# Designing a minibinder against a response regulatory domain

We start with an 87-residue minibinder that rests its second and fourth helices against the target, a response regulatory domain-containing protein from Acidobacteriota.

Target: MKYVCFMAVLDAIDWDIHESNPASCRARIVPIAPRVLLADDQEEILLTIAAMLEEEFDIVGLAENGAQVLDLVFKRSPDVLVLDIFMPVMNGMETATSLRASGCPVKVLFLTVIEDSDFVQSAISMGALGYVLKPHLATDLIPAIRAVLQGRLYVSPCMHWS

Starting design: SLSEDEIEILEVVEELKALRDELENYEKEGIKLSEDELNFYFFMAAYIVYKNPELYERVSSEEGKKLIEEAEKLYKEIKEFYFKNRQ

The two are predicted to dock like this:
């Protein structure tokens, strides 16, 4: 079970799991870290989130609008899409709808400023598994990605959603 | 005359009115919206309201408060339409 929790397998070398059993003959068996695509029209937010996530996740792309998301999803095959709802050109709701209509298996997590708990039901109807408030991303985003990867719904705990 | 913040809130009110009027027209014409179309209107209303959250904190005038109350009323009407018509 123990693999280096922060290993990205992108540069998987034939050495063992660092600081682990050196007598092991096994190659690095750490699977590729979960692949995450980030979408937000604010570059500073993208870079901040990428830095926060890079120890556990493989950030396979950064998108600034929904059209870029669609392109990168096809090119990079992410496991999870962290998707801002408010984006130019093609917003996050349009993007999620398009991905769902295409049968894309990517798991969608919304990262948003929309604090209205009634809107969470709209997001779920679009097929989203995660709903994280931007003011709480430091606390909630990593747990949300982990839950969504397991197919579990995550809504930021500060919301009174049920 | 209205301040810059009050003008921006008035624009929020007018945009929400336009959405509300479109929904009422569909209802009057007997046009049933799909779930995706209902989600679109709710999203647009939420976008209009939440795109500048600091705006509402800066306003203290009576005129601005009345505009905020009208925006809240319109936003509620659009939400009620959404929940009434989904399914």
């Amino acid at each position: 079970m123990k693999y280096v929790c922060f290993m990205a397998v992108l540069d998987a070398i034939d050495w063992d799991i660092h600081e682990s059993n050196p007598a092991s003959c096994r190659a690095r068996i750490v699977p590729i870290a979960p692949r995450v695509l980030l979408a937000d029209d604010q570059e500073e937010i993208l870079l901040t989130i990428a830095a926060m996530l890079e120890e556990e996740f493989d950030i396979v792309g950064l998108a600034e609008n929904g059209a870029q998301v669609l392109d990168l999803v096809f090119k990079r095959s992410p496991d999870v899409l962290v998707l801002d709802i408010f984006m130019p050109v093609m917003n996050g709701m349009e993007t999620a709808t398009s991905l769902r209509a295409s049968g894309c298996p990517v798991k969608v997590l919304f990262l948003t400023v929309i604090e209205d708990s009634d809107f969470v039901q709209s997001a779920i109807s679009m097929g989203a598994l995660g709903y994280v408030l931007k003011p709480h991303l430091a606390t909630d985003l990593i747990p949300a990605i982990r839950a969504v990867l397991q197919g579990r719904l995550y809504v930021s705990p500060c919301m009174h959603w049920s | 005359s209205l301040s810059e913040d009050e003008i921006e809130i008035l624009e929020v009110v007018e945009e929400l009115k336009a959405l509300r009027d479109e929904l009422e027209n569909y209802e009057k014409e007997g046009i049933k919206l799909s779930e995706d179309e209902l989600n679109f209107y709710f999203f647009m209303a939420a976008y209009i309201v939440y795109k500048n959250p600091e705006l509402y904190e800066r306003v203290s005038s009576e005129e601005g408060k009345k505009l905020i109350e009208e925006a809240e009323k319109l936003y509620k009407e659009i939400k009620e339409f959404y929940f009434k018509n989904r399914q």

Binder helix 2 lays Phe42, Phe43, Ala46, Tyr47 and Tyr50 across a hydrophobic patch that includes the target's Phe86, Ile114 and Phe119. Beside it, helix 4 brings Tyr75 and Lys79 to an acidic edge formed by the target's Asp116 and Asp118. All structures here are computer models, and the effects on binding are predicted from them, not measured.

1. We begin with Y47D in helix 2 and K79P in helix 4, which are predicted to diminish binding greatly. Tyr47 normally lies against target Phe86, and Lys79 forms salt bridges with target Asp116 and Asp118. The mutant cannot be placed reliably, plausibly because it gives up these interactions and puts proline in a helix.

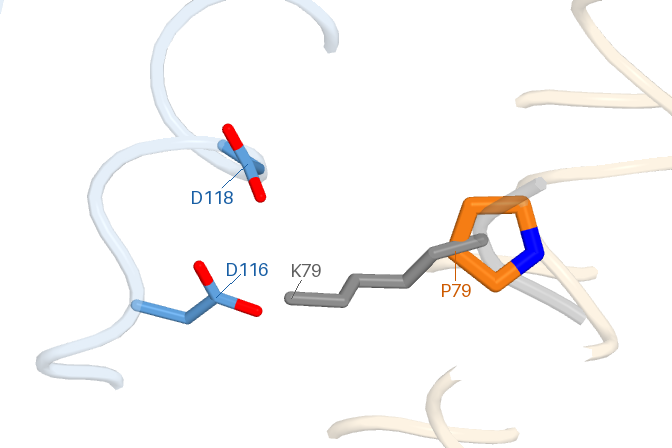
K79P overlaid on the earlier pose, with the old side chain gray, the new one orange, and target Asp116 and Asp118 blue. In every panel, a dashed line is a polar contact in that particular model; only those that persist from model to model count as bonds in the text.

2. F43Y, in helix 2, is predicted to boost binding and gives us the best design so far. Both rings touch target Ile85, Phe86, Asn91, Met93 and Phe119, while binder Arg86 loses its hydrogen bond to target Gln121. The added hydroxyl may suit this partly polar spot, but the contacts do not explain the gain.

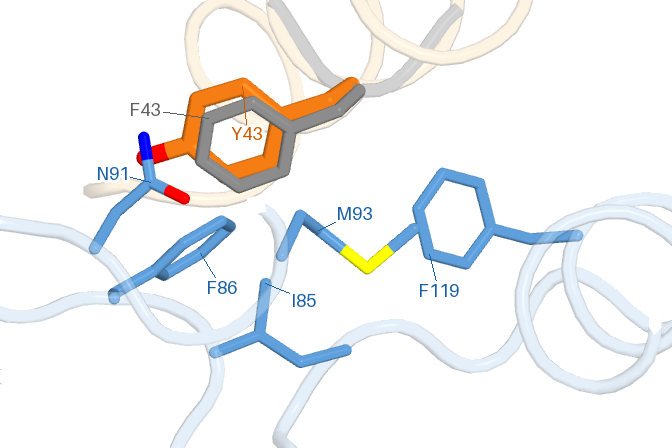
F43Y among target Ile85, Phe86, Asn91, Met93 and Phe119.

3. Adding K79E and F83W in helix 4 is predicted to diminish binding sharply, and no dependable pose emerges. Glutamate would probably repel target Asp116 and Asp118, the lysine's partners. Tryptophan may also fit poorly where Phe83 meets target Asp118 and Gln121.

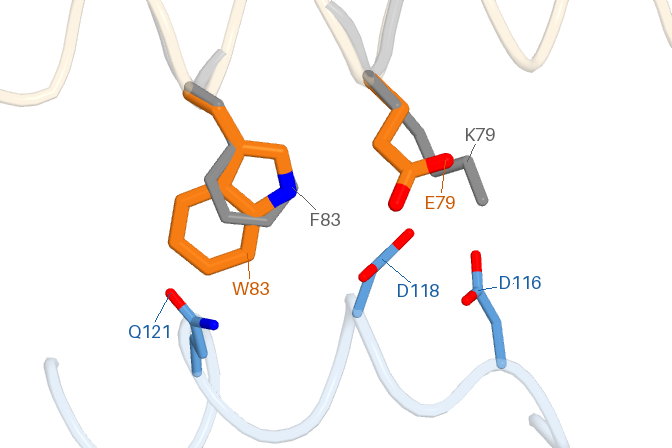
K79E and F83W overlaid on the earlier pose, with target Asp116, Asp118 and Gln121.

4. Together, E35L, F40M and F42Y in helix 2 are predicted to boost binding, so we keep all three. Leu35, like the glutamate, only grazes target Ser125, while Met40 reaches target Glu94 where Phe40 had no consistent partner. Tyr42 retains the ring contacts with target Asp118, Phe119 and Ser122, and adds hydrogen bonds to Asp116 and the Phe119 backbone. Those bonds are an attractive explanation, though the mutations are not tested separately.

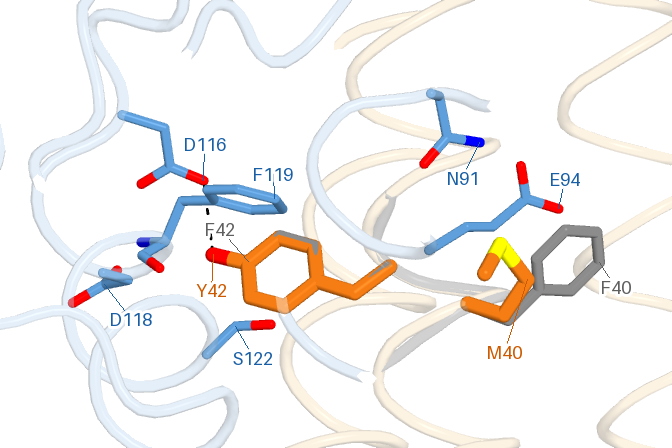
F42Y and F40M near target Glu94, Asp116, Asp118, Phe119 and Ser122.

5. Next come L35Y in helix 2 and R86G in helix 4, a pair predicted to diminish binding. Tyr35 rests more fully on target Ser125 than leucine does, while glycine gives up the arginine's faint contacts with target Gln121, Ser122 and Ser125. Glycine might loosen the helix end, but the cause is unclear.

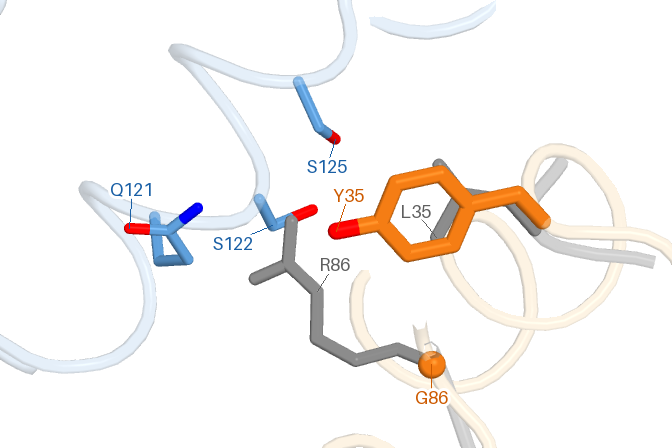
L35Y and R86G beside target Gln121, Ser122 and Ser125.

6. On its own, Y75W in helix 4 is predicted to diminish binding severely. Tyr75 both touches and hydrogen-bonds to target Asp116, whereas the mutant has no trustworthy placement. The larger ring, lacking a hydroxyl, probably cannot reproduce that geometry.

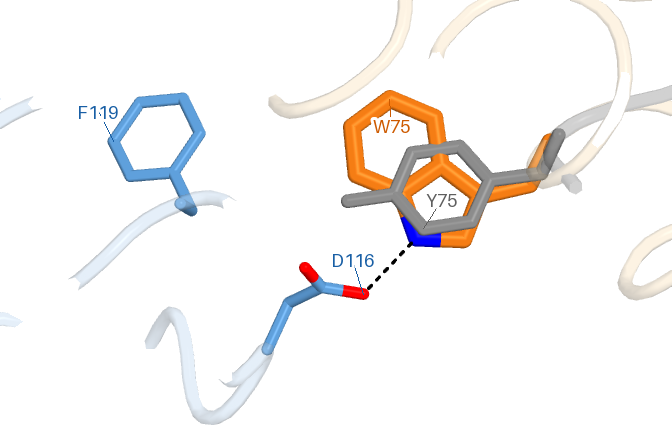
Y75W with target Asp116 and Phe119.

7. The mutant combining M40K, Y42F and Y82F is predicted to diminish binding greatly. In helix 2, Lys40 loses the methionine's contact with target Glu94, and Phe42 keeps its ring contacts but cannot hydrogen-bond to target Asp116 or Phe119. In helix 4, either ring at position 82 meets target Ser122, so suspicion falls mainly on the helix 2 mutations.

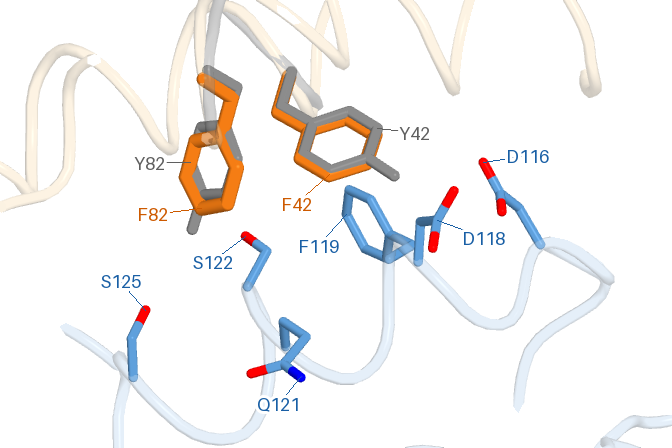
Y42F and Y82F near target Asp116, Asp118, Phe119 and Ser122.

8. D36Y and M44E, both in helix 2, are predicted to boost binding and join the best design so far. Position 36 trades a salt bridge with target Arg100 for packing against target Thr97 and Met126. Position 44 has no lasting target contact before or after. Covering that largely nonpolar surface may be worth more than the salt bridge, although Glu44 could contribute indirectly.

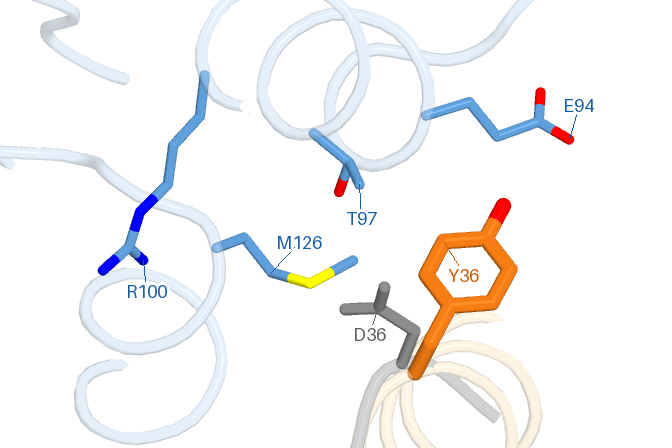
D36Y among target Glu94, Thr97, Arg100 and Met126.

9. Now take N39E in helix 2 with F83L and R86Q in helix 4. This set is predicted to diminish binding sharply, and it yields no reliable pose. Asn39 hydrogen-bonds to target Ser122 and Ser125, an arrangement that a longer, charged side chain may upset. Removing the Phe83 ring from target Asp118 and Gln121 could add to the cost, whereas Arg86 has little contact to lose.

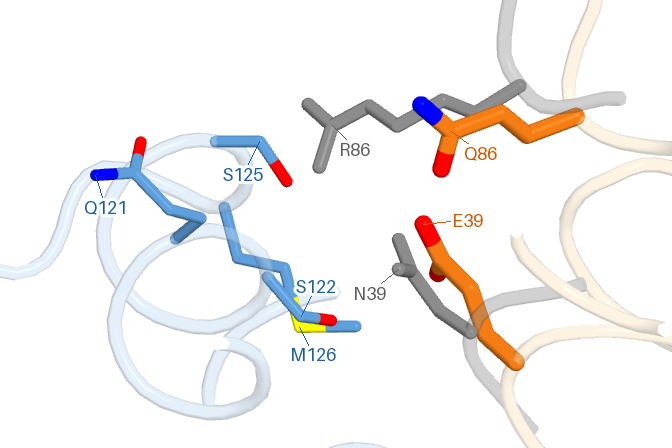
N39E and R86Q with target Gln121, Ser122, Ser125 and Met126.

10. R86Q alone is predicted to leave binding essentially unchanged, and we retain arginine. Arg86 only brushes target Gln121, Ser122 and Ser125, and glutamine just reaches Gln121. This suggests that the previous mutant's loss comes from N39E, F83L or both.

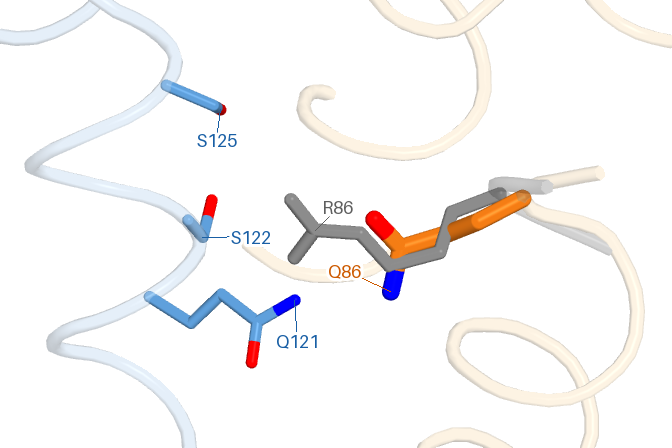
R86Q beside target Gln121, Ser122 and Ser125.

11. Combining Y50E, Y82S and R86Q is predicted to diminish binding greatly, leaving the pose uncertain. In helix 2, Tyr50 spans target Phe86 and the loop from Val113 to Asp116, while Tyr82 in helix 4 covers target Ser122. Glutamate removes a broad ring and probably brings negative charge near target Glu115 and Asp116, though shrinking Tyr82 may matter too.

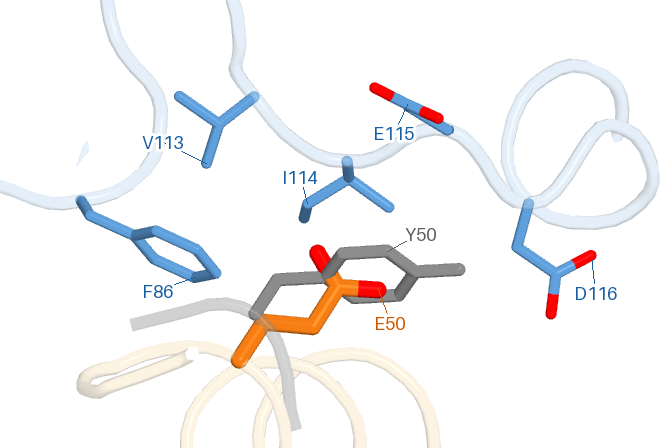
Y50E with target Phe86 and Val113 through Asp116.

12. Y47N in helix 2 and Y75Q in helix 4 are predicted to diminish binding severely. The tyrosines normally pack against target Phe86 and hydrogen-bond to target Asp116, respectively. The smaller amides may fall short of those partners, but we have no dependable structure to check.

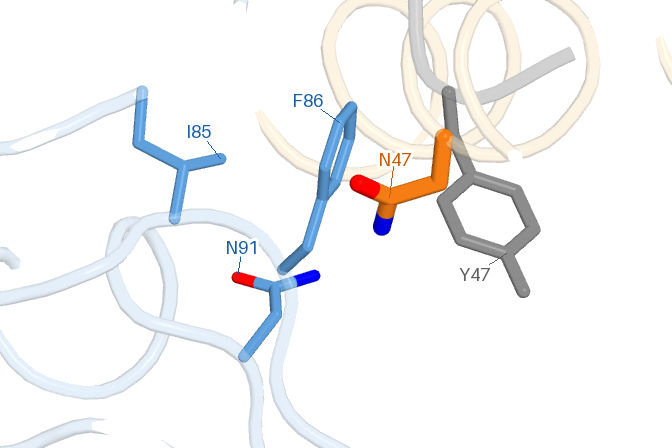
Y47N near target Ile85, Phe86 and Asn91.

13. Restoring three starting residues in helix 2, through L35E, Y36D and Y42F, is predicted to diminish binding. Glu35 gains a hydrogen bond to target Ser125, but Asp36 leaves target Met126 and scarcely reaches Thr97, and Phe42 loses the bonds to target Asp116 and Phe119. Elsewhere, binder Tyr43 picks up target Phe119, binder Arg86 hydrogen-bonds to target Gln121, and binder Tyr50 leaves target Glu115. The gains apparently fail to cover the losses.

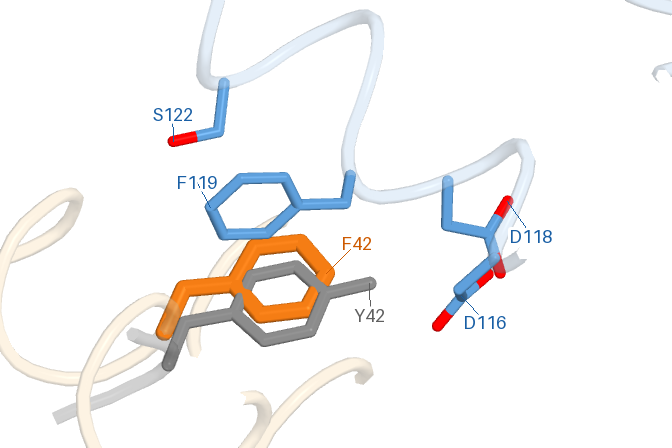
Y42F with target Asp116, Asp118, Phe119 and Ser122.

14. A single helix 2 mutation, A46M, is predicted to diminish binding greatly. Methionine keeps the alanine's contacts with target Ile114 and Phe119 and adds Phe86. Along the helix, however, binder Tyr36 leaves target Thr97 and Met126, and binder Asn39 loses its hydrogen bond to target Ser122. These two and binder Met40 make new contacts around target Met93 and Glu94, suggesting that the extra bulk shifts the helix.

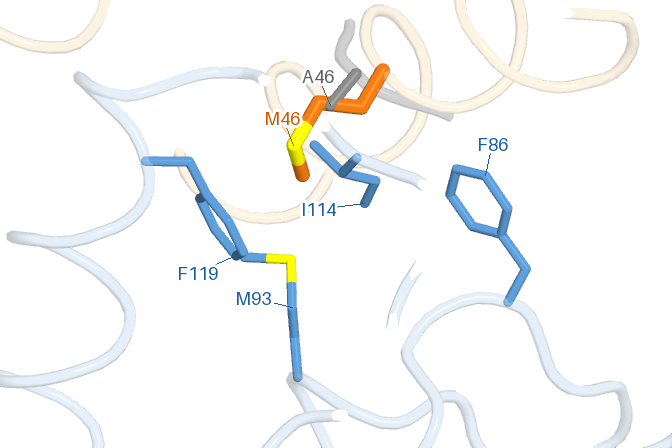
A46M among target Phe86, Met93, Ile114 and Phe119.

15. Y36R and K51F in helix 2, with Y82S in helix 4, are predicted to diminish binding sharply. The mutant removes the rings lying on target Thr97, Met126 and Ser122, and it cannot be positioned with confidence. Lys51 only skims target Phe86, so the lost tyrosines seem the likelier cause.

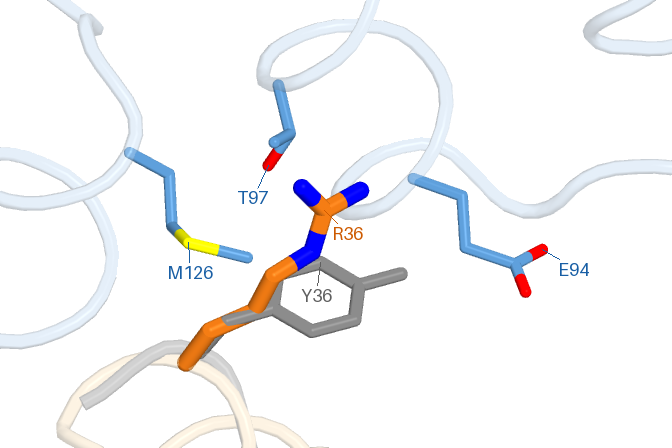
Y36R overlaid on the earlier pose, with target Glu94, Thr97 and Met126.

16. We turn to L35N and N39F in helix 2 with F83N in helix 4, which are predicted to diminish binding greatly. No convincing pose results. Leu35 has little contact to lose, but Phe39 cannot replace the asparagine's hydrogen bonds to target Ser122 and Ser125. Asn83 probably also covers target Asp118 and Gln121 less well than a ring.

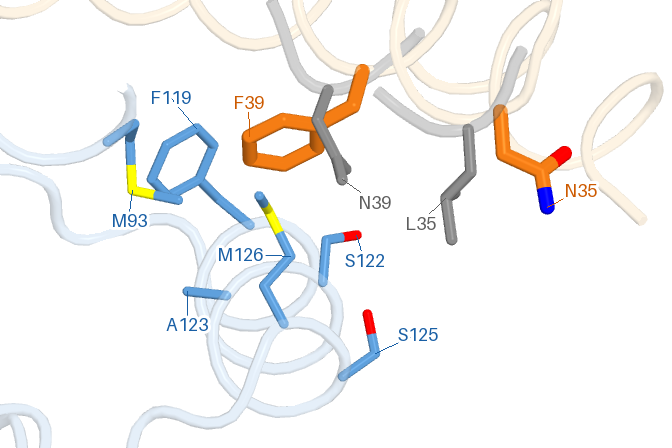
N39F and L35N near target Phe119, Ser122, Ser125 and Met126.

The best design overall is mutant 8, carrying E35L, D36Y, F40M, F42Y, F43Y and M44E. Together, these mutations are predicted to boost binding greatly over the start, and the interface is modelled with confidence.

Final design: SLSEDEIEILEVVEELKALRDELENYEKEGIKLSLYELNMYYYEAAYIVYKNPELYERVSSEEGKKLIEEAEKLYKEIKEFYFKNRQ

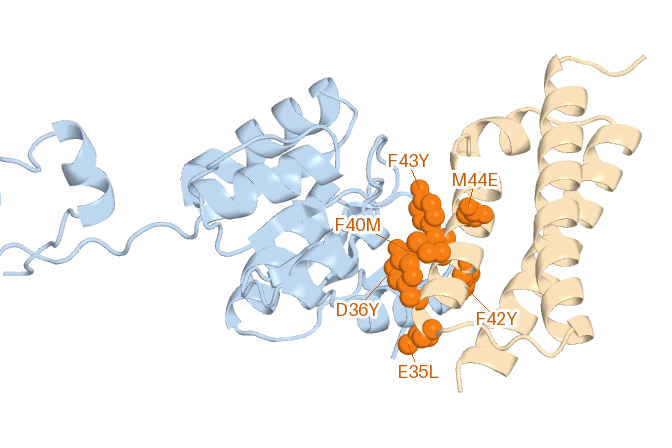
The final complex, with the target pale blue, the binder pale orange and side chains that differ from the start as orange spheres.

So what does this target want? The predictions favor an aromatic face on binder helix 2: Tyr36 over target Thr97 and Met126, Tyr42 against target Phe119, and Tyr43, Tyr47 and Tyr50 around target Phe86. Within that face, they favor a small alanine at position 46 and an asparagine at 39 to hydrogen-bond with the target's serines.

At the target's acidic edge, they favor hydroxyls from binder Tyr42 and Tyr75 and a positive charge from Lys79, with the rings of Tyr82 and Phe83 alongside. Binder position 86 tolerates glutamine. The clearest preferences are at positions 43, 46 and 75, each tested alone; the others are inferred from combinations. The predictions argue against extra bulk at 46 or 75, acidic residues facing the target's aspartates, proline within a contact helix, and replacing interface rings with small polar side chains.